# Nanobody design against an Elusimicrobiota nucleotidyl transferase domain protein

The target is a polymerase nucleotidyl transferase domain-containing protein from unclassified Elusimicrobiota.

Target sequence: MSKKINRKIKQYLKEINSLLPIKYAYVFGSYMNKHYDPLASDIDIAIFSNTINIKNRHDYTKMCIKSIFKYHLDIQPLLFNTRDLVATGNTFIEQEIKTRGHKIWG

Starting nanobody, numbered sequentially along the chain: QVQLVESGGGLVQVGGSLRLSCVVSGSISSFYRMGWYRQAPGKRREMVADIFSDGSSYYAGSVKGRFTISRDNAKKTSYLQMNNVKPEDTGVYYCRLSDFAVYWGQGTQVTVSS

Predicted structure:
Amino acid sequence: MSKKINRKIKQYLKEINSLLPIKYAYVFGSYMNKHYDPLASDIDIAIFSNTINIKNRHDYTKMCIKSIFKYHLDIQPLLFNTRDLVATGNTFIEQEIKTRGHKIWG
Amino acid sequence: QVQLVESGGGLVQVGGSLRLSCVVSGSISSFYRMGWYRQAPGKRREMVADIFSDGSSYYAGSVKGRFTISRDNAKKTSYLQMNNVKPEDTGVYYCRLSDFAVYWGQGTQVTVSS
């Protein structure tokens, strides 16, 4: 990940954190796994927060999307409760986020 | 298992219209987000349109006013209506679903011919 892109992602997360407290964040997906799609430009970011639940997840995701445009990056936020990071049974979190992803916050 | 099946791709002439569909099977929450992405050969994959369960939608600037995303929650289906297509719209169109994980379809080819 280039130094410029990394800096923009951290600026974005700092902005989000002022509105939604972030415990951990990871970059994941095809941007981190160029074997499957070396030309992908979308940047998947998993955001873990104690505030997130099933009822408020969409509203916070929309907030995260509205904040993206000023950074000129194709950021795709995916929001979870912090407890989902240690819960068993979500193979996507275990493999795509924890194993193949890159922690960029927390 | 969650599966996404795209349909409706094919050949379309410049200025024409095409409608893509993405049907979701499997167990998902009531609050999932669906989207369409596209990738031309040798180009970066880009977001085209995104839609939330309440119908809120977002578009890339290059397609705004020409493409419309919609969804039928009862059928767990997303549609992308492509109007006034241009040569730059040629590519593989992928359906994406975001819930407790991210799921992708296999893609459907759209080719715009003059």

Every structure and outcome here is a computational prediction, not a measurement.

## The base of CDR3

Round 1 changes R to Y at position 96. The thing to know about this mutation is that it greatly weakens the predicted interaction with the target. The binder's R96 forms a salt bridge with D44 on a target strand, and with tyrosine the complex cannot be modelled with confidence. Losing the charge pair is a plausible cause, though the ring may also fit poorly. The starting sequence remains the working design.

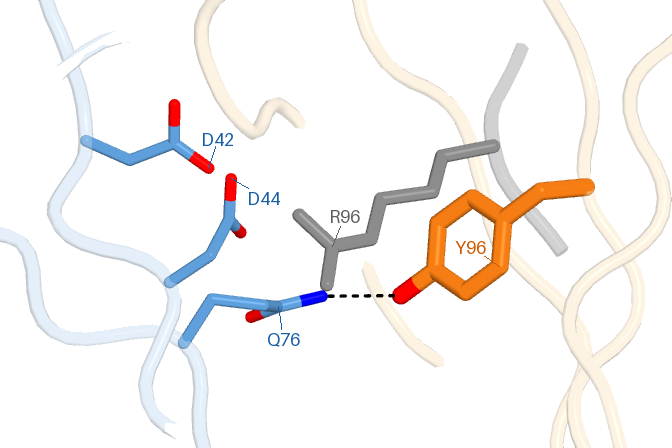
R to Y at position 96 near target D42, D44 and Q76, with the old side chain in gray, the new one in orange and target residues in blue. The close-ups each come from a single predicted structure, whose polar contacts are dashed; the text follows the consensus of the predictions, so the two can differ.

## Aromatic side chains in the CDR loops

Round 2 changes F to L at position 52, in CDR2. This appears inconsequential for predicted binding, and F52 stays. The phenylalanine lies against H58, T61, K62 and I65 on a target helix, while leucine packs only against I65. Elsewhere, binder R33 gains a hydrogen bond to target Q76, and the backbone of binder F31 loses one to target H58. At this stage, a smaller hydrophobic side chain seems sufficient.

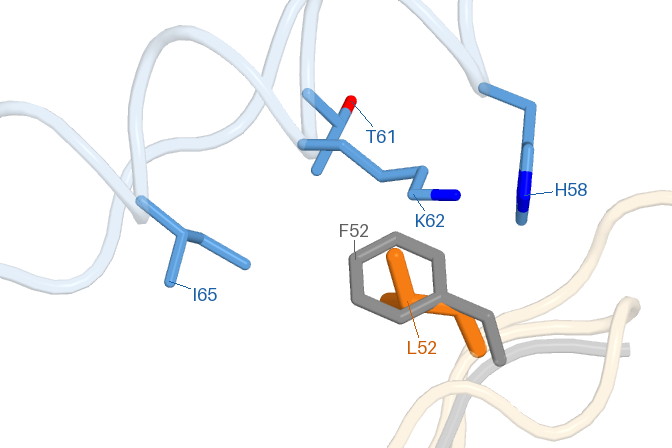
F to L at position 52, beside target H58, T61, K62 and I65.

Round 3 tries F to E at position 52. It registers as a predicted affinity loss and is dropped. Glutamate only grazes target H58, K62 and I65, and binder F31 again loses its backbone hydrogen bond. No salt bridge forms despite the nearby lysine, so the mutation seems to give up nonpolar packing for little in return.

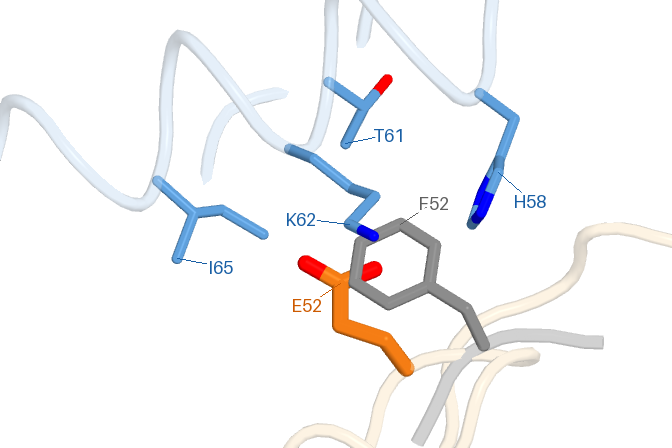
F to E at position 52, beside target H58, T61, K62 and I65.

Round 4 changes F to Y at position 100, in CDR3. This variant is predicted to bind much like the working design, which keeps F100. Tyrosine preserves the backbone hydrogen bond to target N90 but packs against target F80 instead of I54 and R57. The binder's framework Y37 also loses contact with target D42. One set of ring contacts apparently substitutes for another.

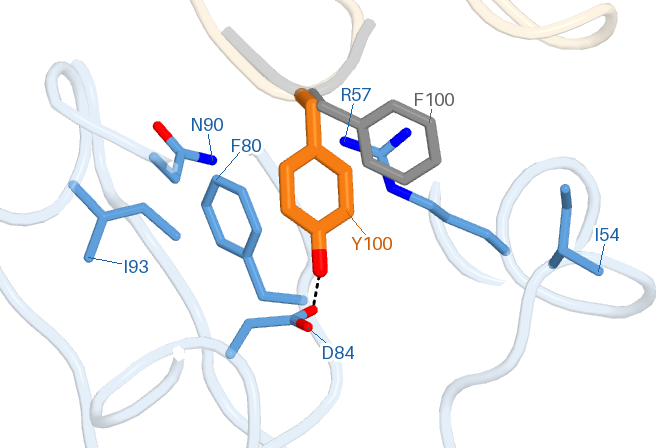
F to Y at position 100, among target I54, R57, F80, D84, N90 and I93.

Round 5 changes F to W at position 31, in CDR1. The point to take away is that it leaves the predicted interaction essentially alone. Both rings rest on target I54 and H58, and both residues make a backbone hydrogen bond to that histidine. The larger ring finds no new partner, and F31 stays.

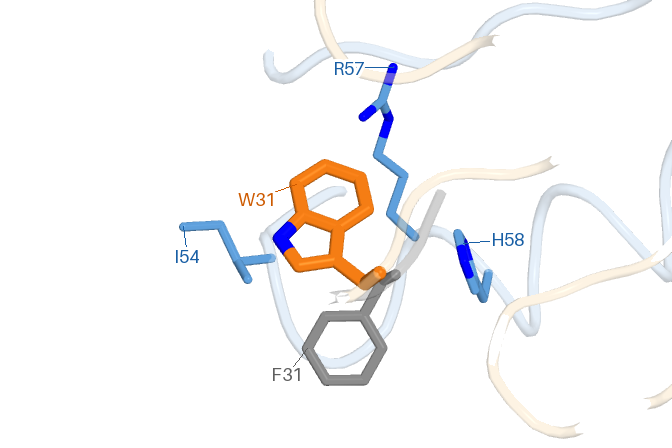
F to W at position 31, near target I54, R57 and H58.

## CDR2 and the target helix around K62

Round 6 changes S to T at position 53. The mutation appears neutral for predicted binding and is not adopted. Serine hydrogen bonds to target H58, whereas threonine makes only slight contact with it. That bond probably contributes little, as is common when water can serve as an alternative partner.

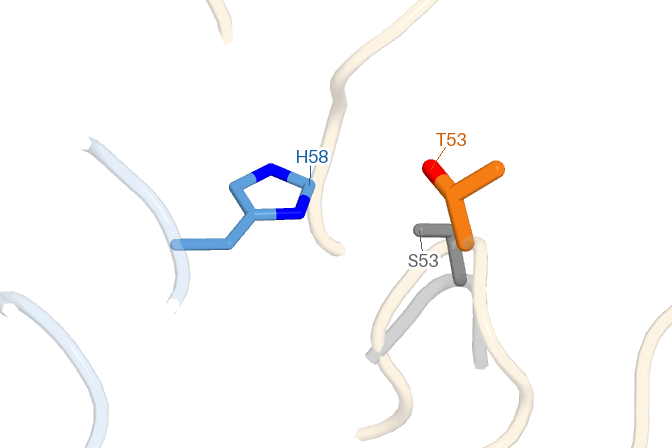
S to T at position 53, next to target H58.

Round 7 changes S to D at position 56. This one is flagged as a predicted affinity gain and becomes the working design. Serine's hydrogen bond to target K62 gives way to a salt bridge and packing. Binder D54 already pairs with that lysine, so a second carboxylate plausibly holds it more firmly.

Other contacts shift too. Binder R44, Y58 and F100 gain packing on target L39, K62 and F80, respectively. Binder F31 and Y37 lose packing on target H58 and D42, and binder D99 loses its salt bridge to target R57.

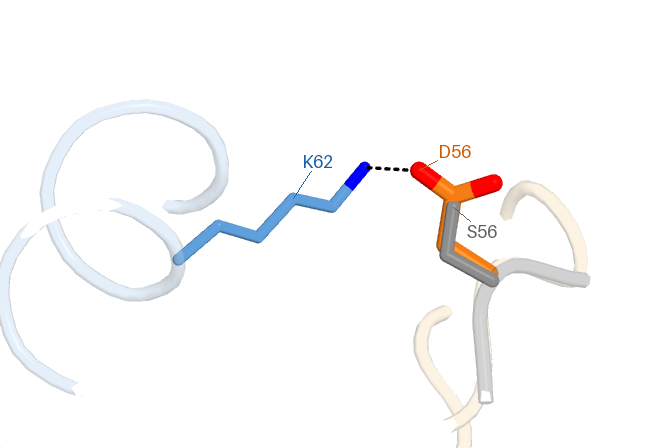
S to D at position 56, next to target K62.

Round 8 changes D to A at position 54. The variant is predicted to bind far more loosely, so D54 stays. Alanine rests against target H58 but cannot replace the salt bridge to target K62, and binder F100 comes away from target I54. Binder D56 gains a hydrogen bond to target H58 and binder D99 regains its salt bridge, yet these do not compensate. The aspartate at 56 seems unable to stand in for the one at 54.

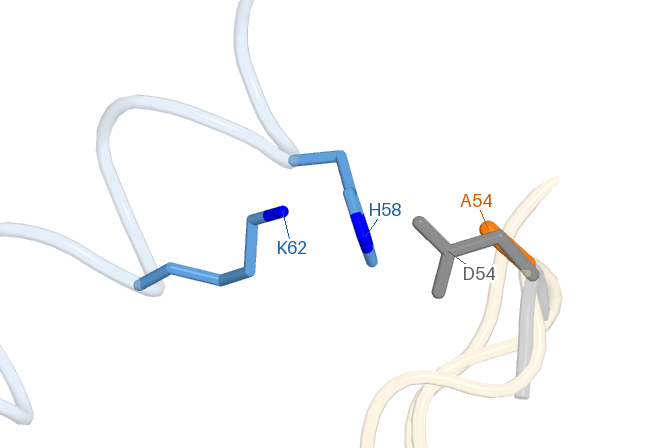
D to A at position 54, near target H58 and K62.

Round 9 changes Y to R at position 58. What matters here is that it strengthens the predicted interaction, and R58 joins D56 in the working design. By now the tyrosine lies against target K62 and K66, while arginine packs on target I65, presumably through its aliphatic stem. Binder R33 also gains packing on I65, binder R96 packs on target Q76, and binder D99 recovers its salt bridge to target R57. The new arginine forms no salt bridge itself, so the benefit may come from this wider adjustment.

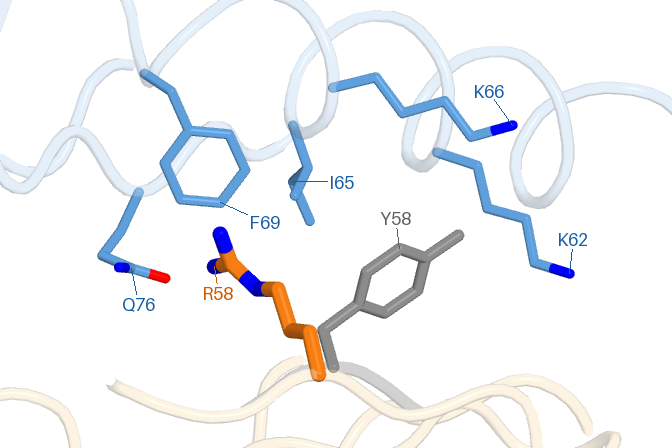
Y to R at position 58, near target K62, I65, K66, F69 and Q76.

Round 10 changes F to V at position 52. This appears strongly detrimental to predicted binding and is discarded. Valine keeps contact with target H58 and K62 but loses T61 and I65. It is shorter than the leucine of round 2 and branches close to the backbone, so it probably cannot reach far enough along the helix.

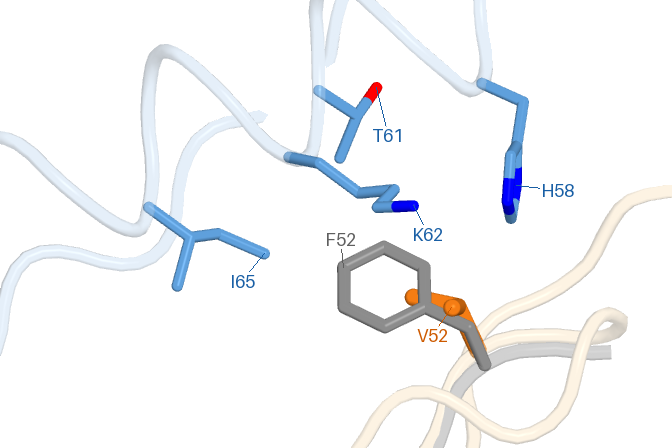
F to V at position 52, beside target H58, T61, K62 and I65.

Round 11 changes D to S at position 56, restoring the starting residue. It registers as a large predicted affinity loss, and D56 stays. Serine only brushes target K62, with no salt bridge. In the binder's framework, R44 loses packing on target S41 and R45 loses backbone hydrogen bonds with target L39 and S41, while binder V102 gains contact with target L78. Together with round 7, this suggests that the charge pair helps seat the whole nanobody.

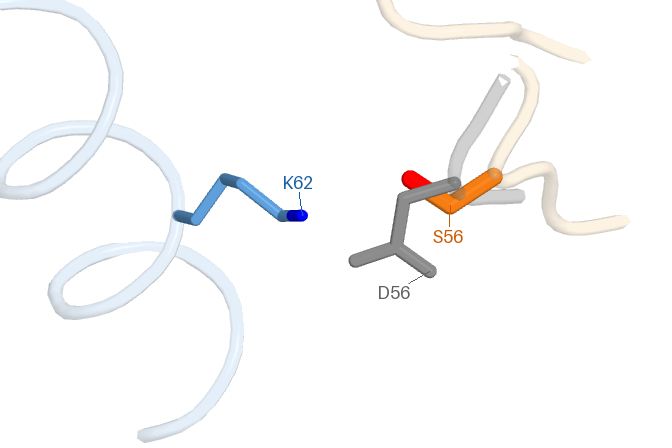
D to S at position 56, next to target K62.

## CDR3 near the target's F80

Round 12 changes F to W at position 100. The variant is predicted to bind more tightly and becomes the working design. Phenylalanine here packs on target I54, R57 and F80. Tryptophan keeps the last two and restores the backbone hydrogen bond to target N90, while binder F52 loses contact with target T61 and binder D99 loses its salt bridge. Tyrosine makes the same N90 bond in round 4 without a gain, so the broader indole surface is a likelier explanation than that bond alone.

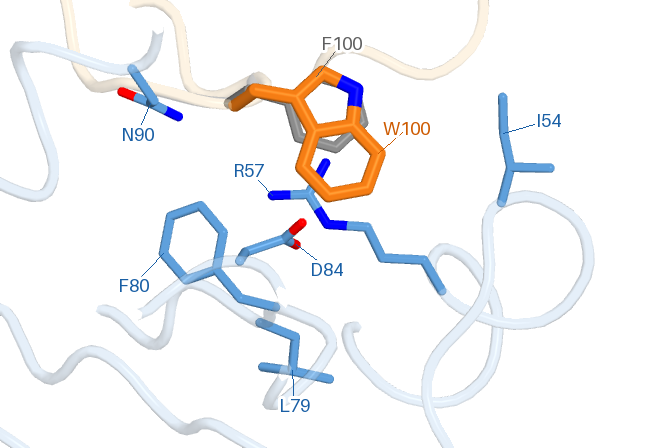
F to W at position 100, among target I54, R57, L79, F80, D84 and N90.

Round 13 changes W to G at position 100. The main finding is that it sharply weakens the predicted interaction, so W100 stays. Glycine makes only glancing contact with target F80 and F92, and the N90 bond disappears. Binder D99 loses its backbone hydrogen bond to target R57 and binder R33 leaves target I65, although binder Y32 gains packing on target H58. Removing the ring probably leaves a gap and makes the loop more flexible.

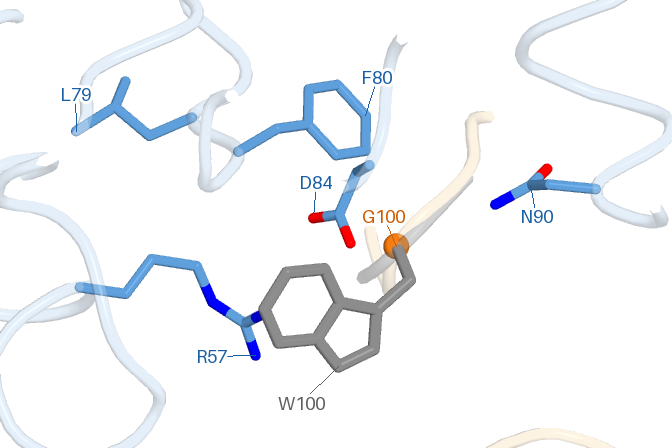
W to G at position 100, among target R57, L79, F80, D84 and N90.

## The target's helix face from R57 to I65

Round 14 changes D to T at position 54. This appears very harmful to predicted binding and is set aside. No reliable bound structure emerges, so there are no new contacts to inspect. Threonine is polar, but it lacks the charge that lets aspartate form a salt bridge with target K62.

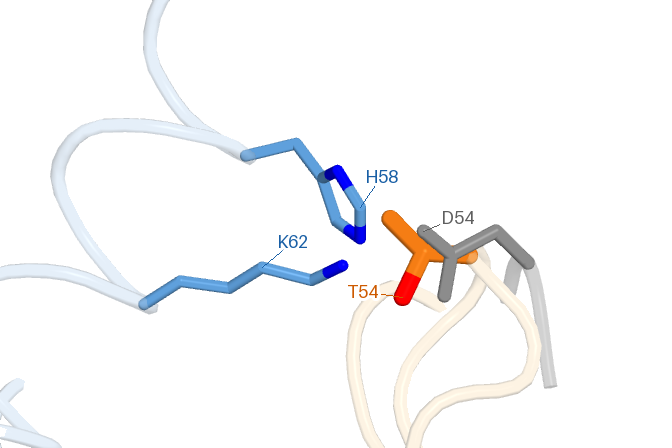
D to T at position 54, laid onto the earlier design's pose near target H58 and K62.

Round 15 changes D to N at position 54. It is flagged as a large predicted affinity loss, and D54 stays. Again the complex cannot be modelled with confidence. Asparagine has nearly the size and shape of aspartate, making this the clearest sign that the position needs a negative charge opposite target K62. The alanine and threonine results agree.

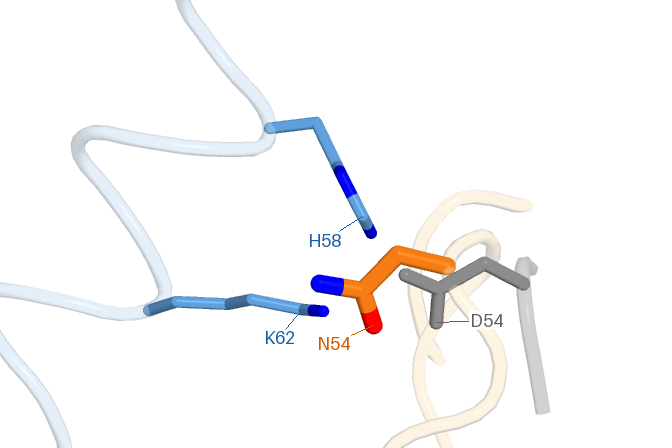
D to N at position 54, laid onto the earlier design's pose near target H58 and K62.

Round 16 changes F to E at position 31. This variant is predicted to bind about as well as the working design, which keeps F31. The ring packs on target H58, while glutamate hardly reaches it, and binder F52 regains contact with target T61. With both tryptophan and glutamate tolerated, this side chain seems to carry little of the interface.

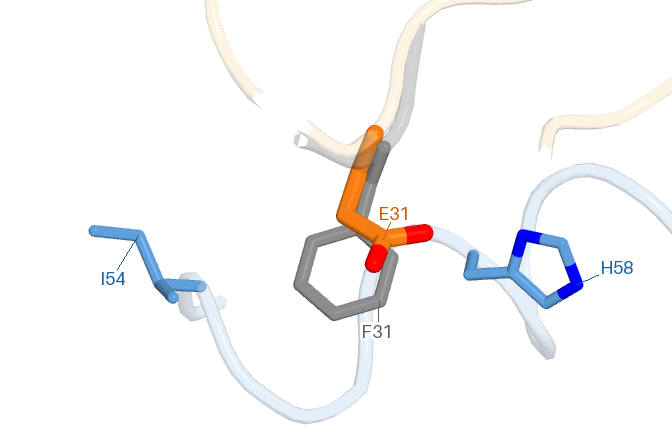
F to E at position 31, near target I54 and H58.

Round 17 changes D to M at position 99, in CDR3. The upshot is a much weaker predicted interaction, and D99 stays. Both residues make a backbone hydrogen bond to target R57. Binder W100 loses its packing on target F80, while binder R33 gains a hydrogen bond to the backbone of target P77 and binder F52 reaches target T61.

The working design has no salt bridge at position 99 to lose, so the contacts explain this only in part. Aspartate may help position the neighbouring tryptophan, or offer a looser attraction to target R57.

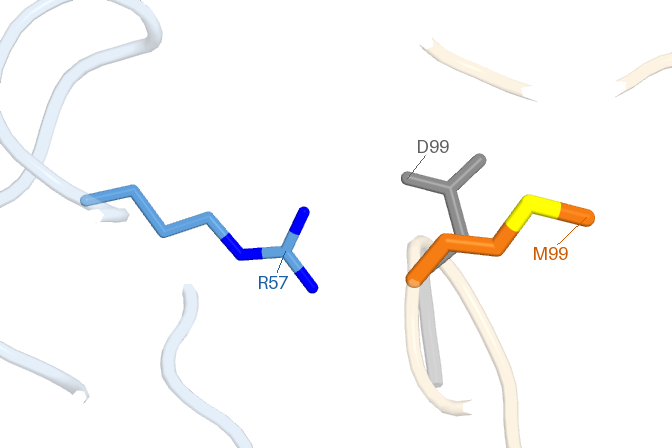
D to M at position 99, next to target R57.

Round 18 tries F to L at position 52 again, now alongside binder D56, R58 and W100. This time it appears detrimental to predicted binding, and F52 stays. Leucine packs on target H58 and K62 but misses I65, and binder R33 trades its hydrogen bond to target Q76 for one to the backbone of target P77. In round 2, leucine keeps I65 and is tolerated. Reaching that residue may be what matters, and whether leucine can do so seems to depend on the surrounding sequence.

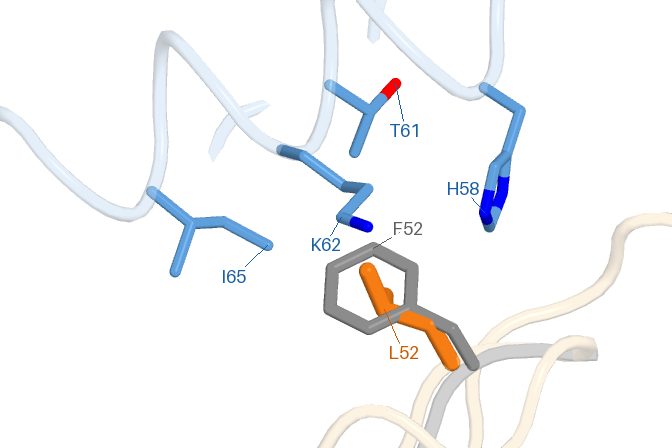
F to L at position 52, beside target H58, T61, K62 and I65.

## The whole interface

The best design overall is the one from round 12. It carries S to D at position 56, Y to R at position 58 and F to W at position 100. Its interface is modelled with confidence, and it is predicted to bind far better than the starting nanobody.

Final sequence: QVQLVESGGGLVQVGGSLRLSCVVSGSISSFYRMGWYRQAPGKRREMVADIFSDGDSRYAGSVKGRFTISRDNAKKTSYLQMNNVKPEDTGVYYCRLSDWAVYWGQGTQVTVSS

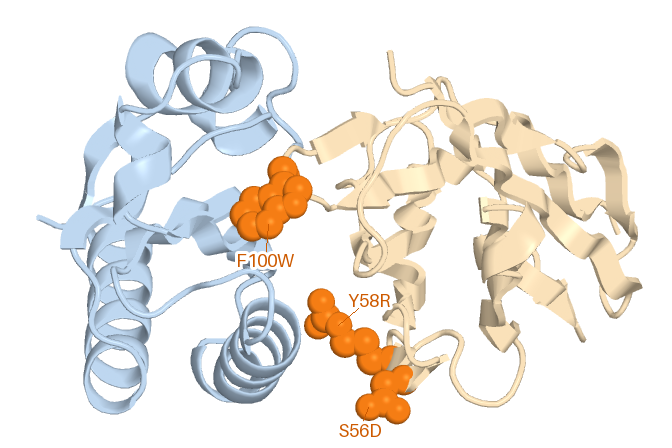
The whole final complex, with the target in pale blue, the binder in pale orange and the side chains that differ from the start as orange spheres.

Along the target helix, the predictions favor aspartates at binder positions 54 and 56, both paired with target K62. Between target H58 and I65 they favor phenylalanine at binder position 52, and arginine does better than tyrosine at binder position 58, where it also packs on I65.

In CDR3, they favor a large aromatic side chain at 100, with tryptophan the best of those tried, lying against target R57 and F80. They also favor keeping binder D99 beside it and binder R96 opposite target D44, though each is tested with only one replacement. Binder A101 and V102 pack on target F92, and the framework contacts the target's loop around S41, but these positions are untested. Binder positions 31 and 53 tolerate the changes tried.

The changes to avoid, according to the predictions, are removing the negative charge at 54 or 56, placing a smaller or acidic side chain at 52, stripping the ring from 100, and putting tyrosine at 96 or methionine at 99.